The target was an archease domain-containing protein from an unclassified member of Candidatus Omnitrophota, a family whose known members assist an RNA ligase.

Target sequence: MKPYELIDHTADIGIKVYGKDLAELFKNAAFAMFDIIADLSSLKNSVTVDIKKDAPNSEELLVAWLDELLYNFYTKGLIFSQFEIVDLNDSHITAKAFGRHIGENRSRLKTEIKAVTYHELKIENKNNIWQTQLIFDV

The binder was a minibinder of 73 residues.

Starting binder sequence: QDDEEEFLEFLLRRAVELLIQRFRRHKSPRDAEELKKAIMPRLPEWYRDWFDNEGPDDDFAAMAERLIDEALQ

Co-folded model of the target and the binder:
Amino acid sequence: MKPYELIDHTADIGIKVYGKDLAELFKNAAFAMFDIIADLSSLKNSVTVDIKKDAPNSEELLVAWLDELLYNFYTKGLIFSQFEIVDLNDSHITAKAFGRHIGENRSRLKTEIKAVTYHELKIENKNNIWQTQLIFDV
Amino acid sequence: QDDEEEFLEFLLRRAVELLIQRFRRHKSPRDAEELKKAIMPRLPEWYRDWFDNEGPDDDFAAMAERLIDEALQ
Repeated sequence: MKPYELIDHTADIGIKVYGKDLAELFKNAAFAMFDIIADLSSLKNSVTVDIKKDAPNSEELLVAWLDELLYNFYTKGLIFSQFEIVDLNDSHITAKAFGRHIGENRSRLKTEIKAVTYHELKIENKNNIWQTQLIFDV
Repeated sequence: QDDEEEFLEFLLRRAVELLIQRFRRHKSPRDAEELKKAIMPRLPEWYRDWFDNEGPDDDFAAMAERLIDEALQ
């Protein structure tokens, strides 16, 4: 089963993300965002970025996590494909993101994601499966 | 060629917008010249390399400053 799936949305890109726990949900959400942005197949990582974010709840924390990754994409030219969650709760994340510079990989870029939105964002645990919807502004 | 120039400009414009947003959330420079001085060194070196080899005729600094001015309007 894929860690995410596209959902029907007319103007933006929507996905449904799944995980066995909150950490996997956060990792799968980040992977999904970059899988939309770029072709990640056979990409060899050479850069590690440490990320720490705080937020009042899990939904805002997820957006802060993804926003920081997207910031690194635009302002540092980094594509991330692998993630390690060091510490995670409802209000804090410490993680490592593994990626590389776009550089010679310009032909891998697929879709422009302008922003991560709060639209219809709700993290739920249903039958021991963590899940949420995410809508990206493109 | 034109598609690549438009794509490069989109990436650079978004980078500029995000940097401006970060400066505005914190105690930021008060005018456009102070903001340009703060932002220009933070733009990724690979944009400059890409621009110089495959980008439009304008030099990198001129385009980046134009995009900063546009984002401030």

Every structure here was predicted by a computer model, and the effect of each mutation was inferred from how that model judged the interface; nothing was measured.

The starting design placed two helices against the target. Helix 1 supplied most of the contacts. Near its beginning, the binder's E4 formed a salt bridge with the target's R106, and F7 lay against L109 and E112. F10 touched Y74 and E112, while L11 met F73 and Y74. Further along, R14 lay against Y74 and K114 and made a hydrogen bond to the backbone of K114. A15, L18 and L19 covered a patch formed by Y71, Y74 and T75. R22 paired with E68 and touched Y71, although it also sat near the positively charged K53.

Helix 2 added P44 against T75 and K76, W46 against G77 and I102, Y47 with a hydrogen bond to the backbone of Y74, and W50 against R106. In the loop that followed, E54 formed a second salt bridge with R106. The target surface was therefore mixed: aromatic residues in the middle, with charged residues of both signs around them.

**Candidate 1: E4R + L19A**

E4R and L19A, both on helix 1, were tested together against the starting design, the first parent. Computed binding went down, and the parent was kept. In the parent, E4 formed a salt bridge with the target's R106, and L19 lay against Y71 and T75. The model gave no dependable placement for the mutated binder, so its new contacts could not be read. A likely factor was charge, since E4R set a positive residue where a negative one had faced R106, but the two mutations were not separated.

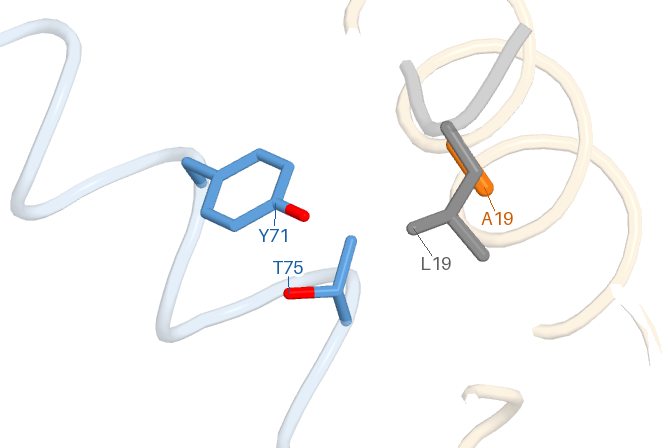
L19A beside the target's Y71 and T75, with the old side chain in gray, the new one in orange and the target's residues in blue. In every panel, a dashed line is a polar contact in that particular model; the text follows the consensus of the predictions, so the two can differ.

**Candidate 2: F10R**

F10R changed one residue in the first half of helix 1. It was predicted to be strongly beneficial and became the new parent. F10 had lain against the target's Y74 and E112. R10 gave up Y74 but stayed against E112 and formed a salt bridge with it. Nearby, F7 gained contact with K110, L11 with E112 and P44 with G77, while W46 lost G77. The gain probably reflected opposite charges meeting, arginine being positive and E112 negative.

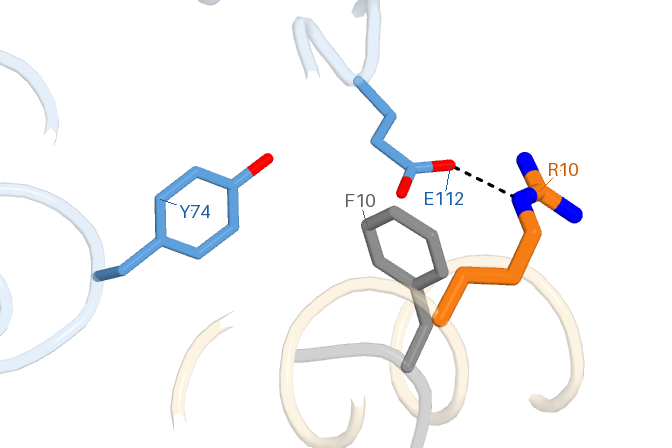
F10R beside the target's Y74 and E112.

**Candidate 3: A15E**

A15E altered a small residue midway along helix 1. Predicted affinity was much lower, and the parent stayed in place. A15 had rested against the target's Y74. With glutamate there, the model no longer settled on a reliable arrangement of binder and target. The likely trouble was that a larger, negatively charged side chain replaced a small nonpolar one beside an aromatic residue.

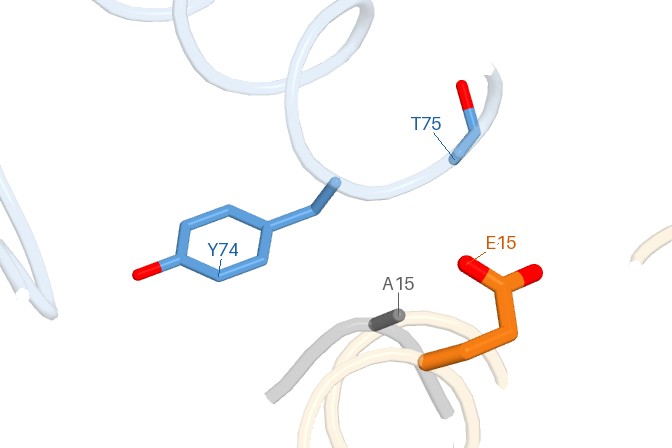
A15E beside the target's Y74 and T75.

**Candidate 4: W50M**

W50M replaced a tryptophan on helix 2. The result was a predicted loss, so the parent was unchanged. W50 had lain against the target's R106; M50 reached I102 instead. Other contacts went too: F7 lost K110, and P44 lost K76 and G77. Methionine has no aromatic ring and less bulk than tryptophan, which may have left this part of the interface less well filled.

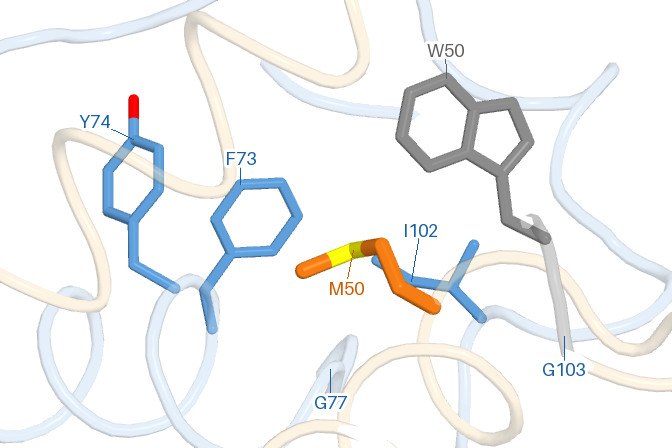
W50M beside the target's F73, Y74, G77, I102 and G103, with the old binder laid onto the new pose.

**Candidate 5: A15P**

A15P returned to the position beside the target's Y74. It was predicted to be severely deleterious, and the parent was retained. Once again the model could not place the mutated binder with any confidence, so no replacement contact could be described. Proline fits poorly in the middle of a helix, and a disturbed helix 1 is a reasonable explanation, because that helix carried most of the interface.

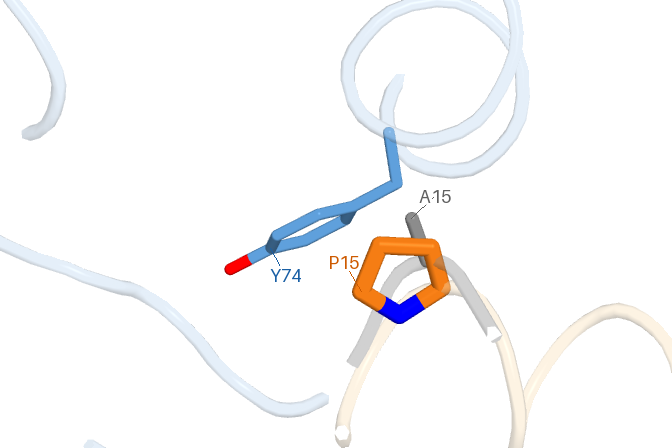
A15P beside the target's Y74.

**Candidate 6: L11W**

L11W enlarged a nonpolar residue on helix 1. Computed binding went down, and the parent stood. L11 had touched the target's F73, Y74 and E112; W11 kept all three and added L109, while L19 gained Y71. Against this, F7 lost K110 and T111, and R10 no longer lay against E112. The larger side chain may have crowded its neighbors, since its own new contact came with losses at F7 and R10.

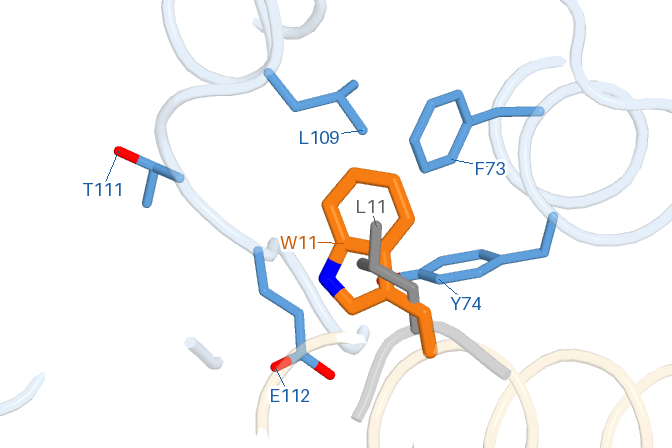
L11W beside the target's F73, Y74, L109, T111 and E112.

**Candidate 7: F7W + L8Y + R14F + R22S**

F7W, L8Y, R14F and R22S were spread along helix 1. Together they gave a large predicted loss, and the parent was not replaced. In the parent, F7 met the target's L109, K110, T111 and E112, while L8 made only marginal contact with L109. R14 touched Y74 and K114 and hydrogen bonded to the backbone of K114, and R22 paired with E68. The mutated binder had no trustworthy placement. Losing R22's positive charge opposite E68 may have contributed, but no single mutation could be blamed.

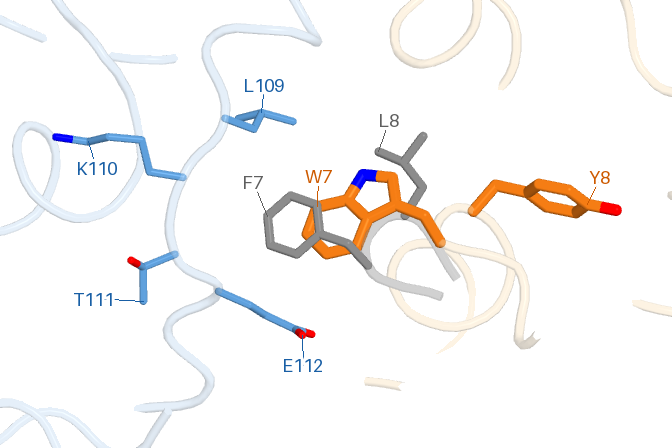
F7W and L8Y beside the target's L109, K110, T111 and E112.

**Candidate 8: L8N + W46Y**

L8N on helix 1 was combined with W46Y on helix 2. Predicted affinity was lower, and the parent remained. N8 gained a hydrogen bond to the target's R106. W46 had covered I102, R106 and L109, whereas Y46 touched only G77 and hydrogen bonded to its backbone. F7 exchanged K110 for R106, W50 gained I102, P44 lost G77, and E54 lost its salt bridge with R106. The smaller aromatic side chain at position 46 perhaps covered too little surface, though the pair was not tested apart.

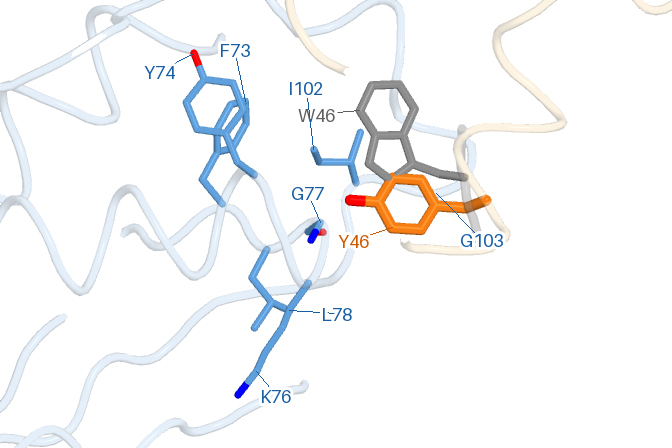
W46Y beside the target's F73, Y74, K76, G77, L78, I102 and G103.

**Candidate 9: L18V + P44T**

L18V on helix 1 was joined by P44T on helix 2. The pair was predicted to be deleterious, leaving the parent as it was. V18 kept the target's Y71 and Y74 and added T75. P44 had touched T75, K76 and G77, but T44 held no lasting contact. The binder also shifted: W46 gained T75 and a hydrogen bond to the backbone of Y74, D49 gained K76, and F7 lost K110, T111 and E112. The smaller side chain at position 18 may have filled the site less well, but the shift blurs any simple explanation.

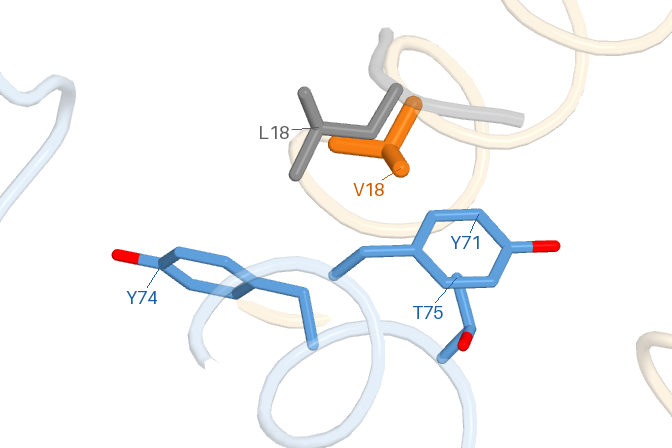
L18V beside the target's Y71, Y74 and T75.

**Candidate 10: F7W + D49N + W50M + F51M**

F7W on helix 1 was tested with D49N, W50M and F51M on helix 2. Computed binding went up, and all four mutations were carried into the new parent. The binder shifted on the target. W7 lay against I102, R106 and L109, giving up F7's contacts with K110, T111 and E112. D49 had only grazed R106; N49 touched H101 and hydrogen bonded to the backbone of K76. M50 exchanged R106 for G77 and I102, and M51 reached R106, where F51 had made no steady contact. The backbones of N49 and M50 also hydrogen bonded with G103.

Elsewhere, W46 gained T75 and a hydrogen bond to the backbone of Y74, and D52 gained G103. L11 lost E112, A15 lost Y74 and P44 lost T75. The added polar contacts may have helped, but the gain belonged to the group.

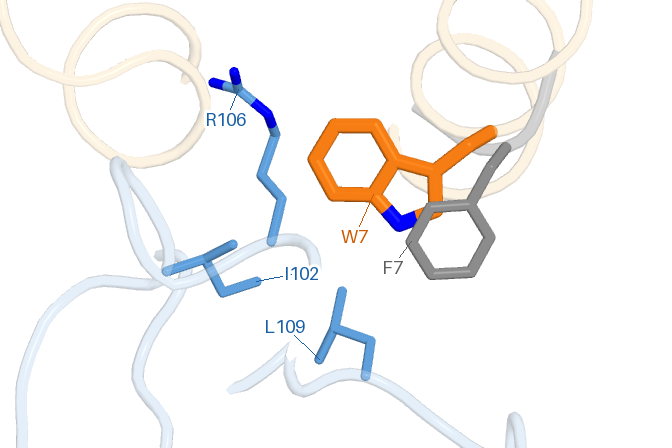
F7W beside the target's I102, R106 and L109, with the old binder laid onto the new pose.

**Candidate 11: R14H + L18Q**

R14H and L18Q both lay on helix 1. The outcome was a large predicted loss, and the parent held its place. H14 still touched the target's Y74 but lost R14's hydrogen bond to the backbone of K114. Q18 kept L18's contacts with Y71 and Y74. L19 gained Y71, D52 gained a hydrogen bond to the backbone of E104, and W7 lost I102. A polar glutamine was perhaps a poorer match than leucine for the two tyrosines, but the mutations were not separated.

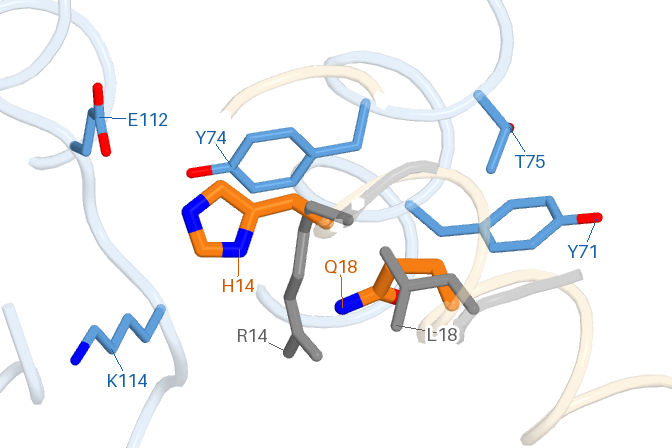
L18Q and R14H beside the target's Y71, Y74, T75, E112 and K114.

**Candidate 12: L11Y + D52G**

L11Y on helix 1 was paired with D52G in the loop after helix 2. Predicted affinity was higher, and the pair became part of the new parent. L11 had touched only the target's Y74; Y11 met F73, Y74 and E112. D52 had lain against G103 and E104, and G52 kept only faint contact with them. W7 lost I102 and M50 lost G77. Removing a negative charge close to the negative E104 may have helped, as may the new aromatic contacts, and the test could not divide the credit.

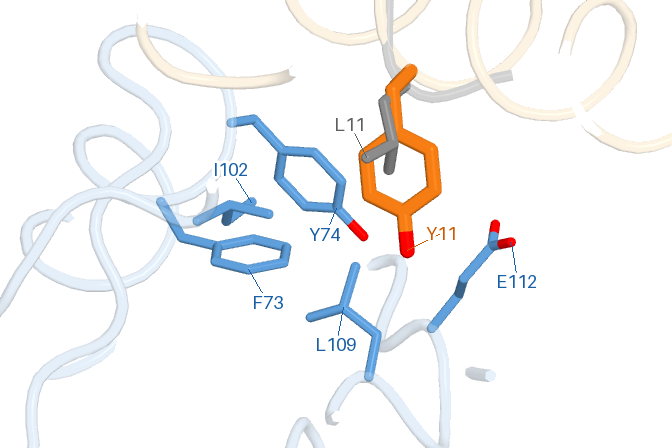
L11Y beside the target's F73, Y74, I102, L109 and E112.

**Candidate 13: R14V**

R14V replaced a charged residue on helix 1 with a small nonpolar one. It was predicted to be neutral, and the parent was kept. V14 still lay against the target's Y74 but could not make R14's hydrogen bond to the backbone of K114. The model apparently gave that bond little net weight, or valine's nonpolar contact made up for its loss.

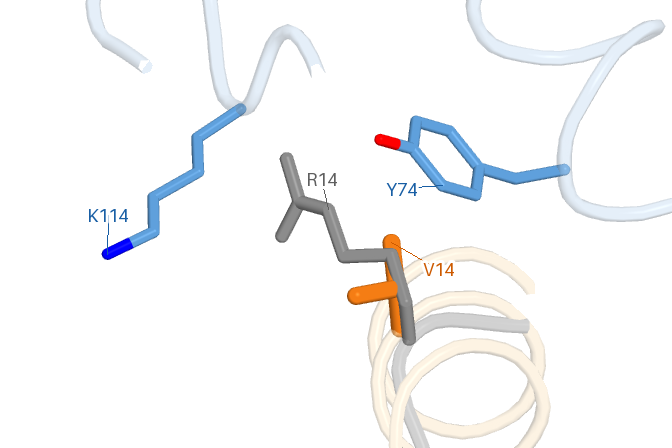
R14V beside the target's Y74 and K114.

**Candidate 14: W46P**

W46P changed the tryptophan on helix 2. Computed binding went down sharply, and the parent was retained. P46 still touched the target's T75, but W46's hydrogen bond to the backbone of Y74 was gone. Y11 gained hydrogen bonds to the backbones of F73, Y74 and G77, while R10 lost its packing against E112. The new bonds did not rescue the candidate, perhaps because proline is poorly suited to a helix and lacks tryptophan's broad aromatic surface.

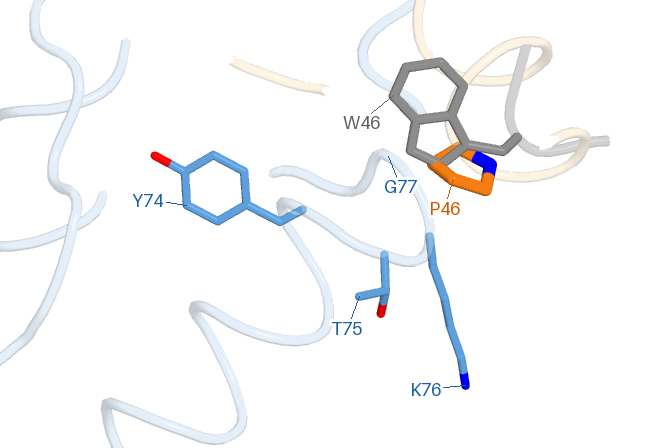
W46P beside the target's Y74, T75, K76 and G77.

**Candidate 15: E4L + L19K + M50I + M51Q**

E4L and L19K on helix 1 were combined with M50I and M51Q on helix 2. The set was predicted to be highly deleterious, so the parent did not change. E4 had formed a salt bridge with the target's R106, L19 had touched T75, M50 had touched I102, and M51 had lain only lightly against G103. No firm placement emerged for the mutated binder. Leucine cannot pair with R106 as glutamate did, which may have mattered, but four changes were mixed together.

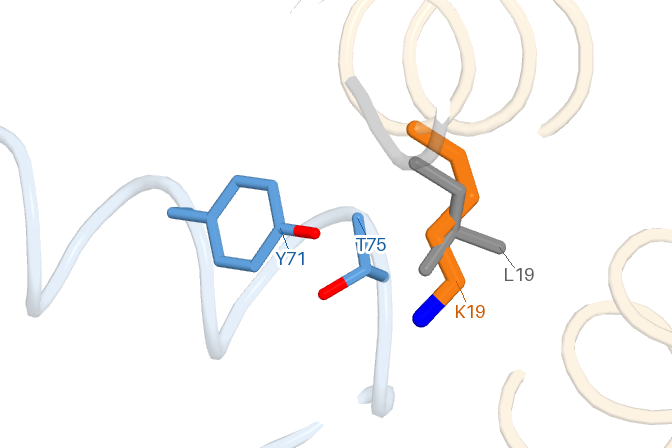
L19K beside the target's Y71 and T75.

**Candidate 16: E4L + R10I + R14F + M51F**

E4L, R10I and R14F on helix 1 were tested with M51F on helix 2. Predicted affinity was far lower, and the parent stayed. L4 and I10 still touched the target's R106 and E112, but both salt bridges were lost. F14 met Y74, E112 and K114 without R14's hydrogen bond to the backbone of K114, and F51 reached R106. The likeliest cost was the loss of two pairings between opposite charges, which the added nonpolar contacts did not offset, though the shares of the four mutations are unknown.

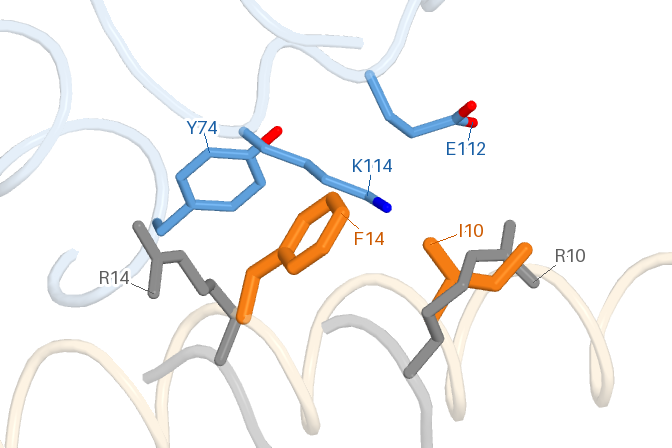
R14F and R10I beside the target's Y74, E112 and K114.

**Candidate 17: L8Q + Y11R**

L8Q and Y11R were neighboring changes on helix 1. Together they brought a predicted loss, and the parent was kept. Position 8 had no steady contact with the target before or after. R11 kept Y11's contacts with F73, Y74 and E112 and added a salt bridge with E112. The contacts alone do not explain the result; possibly a second arginine at E112, already paired with R10, was worth less than the aromatic ring it replaced.

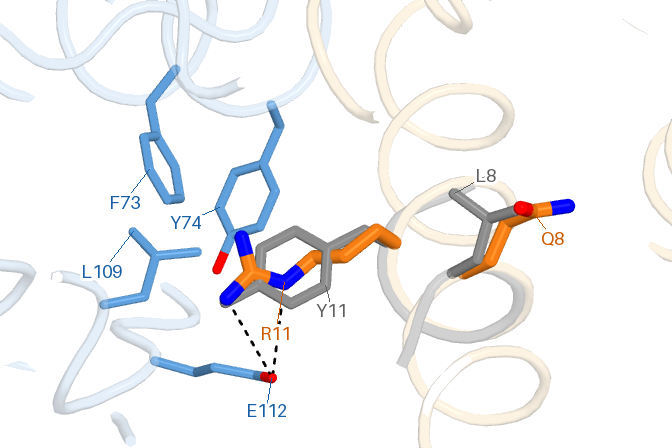
Y11R and L8Q beside the target's F73, Y74, L109 and E112.

**Candidate 18: A15I + L19N**

A15I and L19N both lay on helix 1. Computed binding dropped steeply, and the parent was unchanged. A15 had touched the target's Y74 and T75 only lightly, and L19 had lain against T75. The model offered no credible placement for the mutated binder. Isoleucine may have been too bulky at position 15, and asparagine too polar at position 19, but the pair was not separated.

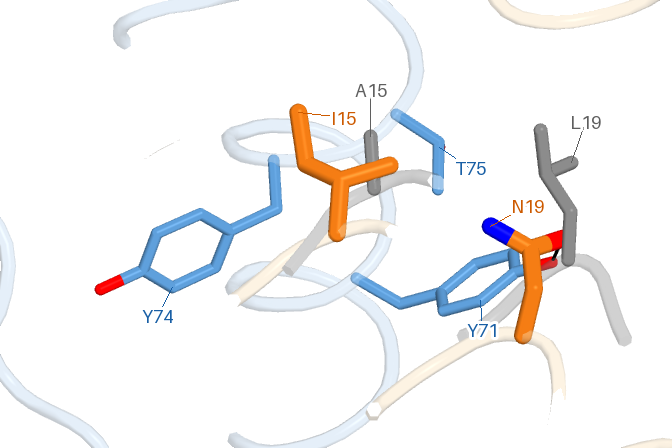
A15I and L19N beside the target's Y71, Y74 and T75.

**What this target wanted from a binder**

The best design was the parent set by candidate 12. It carried F7W, F10R, L11Y, D49N, W50M, F51M and D52G, and its predicted affinity was far higher than that of the starting design.

Final binder sequence: QDDEEEWLERYLRRAVELLIQRFRRHKSPRDAEELKKAIMPRLPEWYRNMMGNEGPDDDFAAMAERLIDEALQ

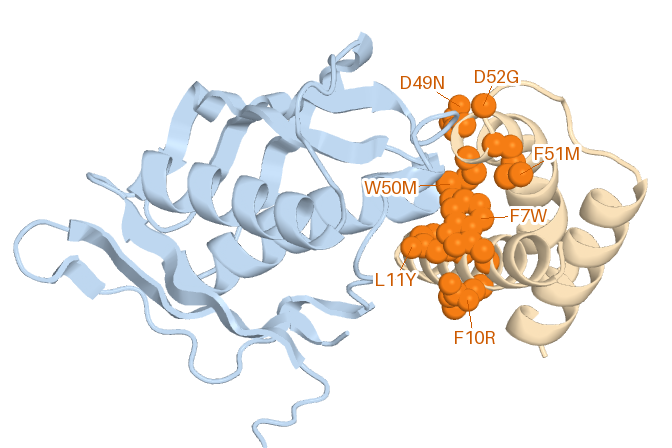
The whole final complex, with the target in pale blue, the binder in pale orange and the side chains that differ from the start as orange spheres.

The clearest preference in the predictions was for a positive side chain at position 10, opposite the target's E112. F10R alone gave a large predicted gain, and a group that removed the arginine did badly. A negative side chain at position 4, facing R106, was also favored, though less certainly, because E4 was only ever changed alongside other residues.

Around the target's Y71, Y74 and T75, the predictions favored a closely fitted nonpolar surface. Position 15 needed to stay small: glutamate and proline each failed there alone, and isoleucine failed in a pair. Leucine was the safer choice at positions 18 and 19, although every replacement there was tested in company. At position 11, tyrosine belonged to a successful pair, while tryptophan alone, tested in an earlier parent, and arginine in a pair did worse. R22, paired with E68, was worth keeping, but its only test was within a group. Position 14 was more tolerant, since valine matched arginine.

On helix 2, the predictions favored tryptophan at position 46; proline was strongly unfavorable, and tyrosine did worse in a pair. N49 and M50 belonged to a successful group whose backbones met G103, but W50M alone had lowered computed binding in an earlier parent, so methionine's value there depended on its surroundings. The predictions advised against proline within the helices, bulk at position 15 and the loss of charge pairs with R106 and E112. They also showed that a new contact was no guarantee of a gain.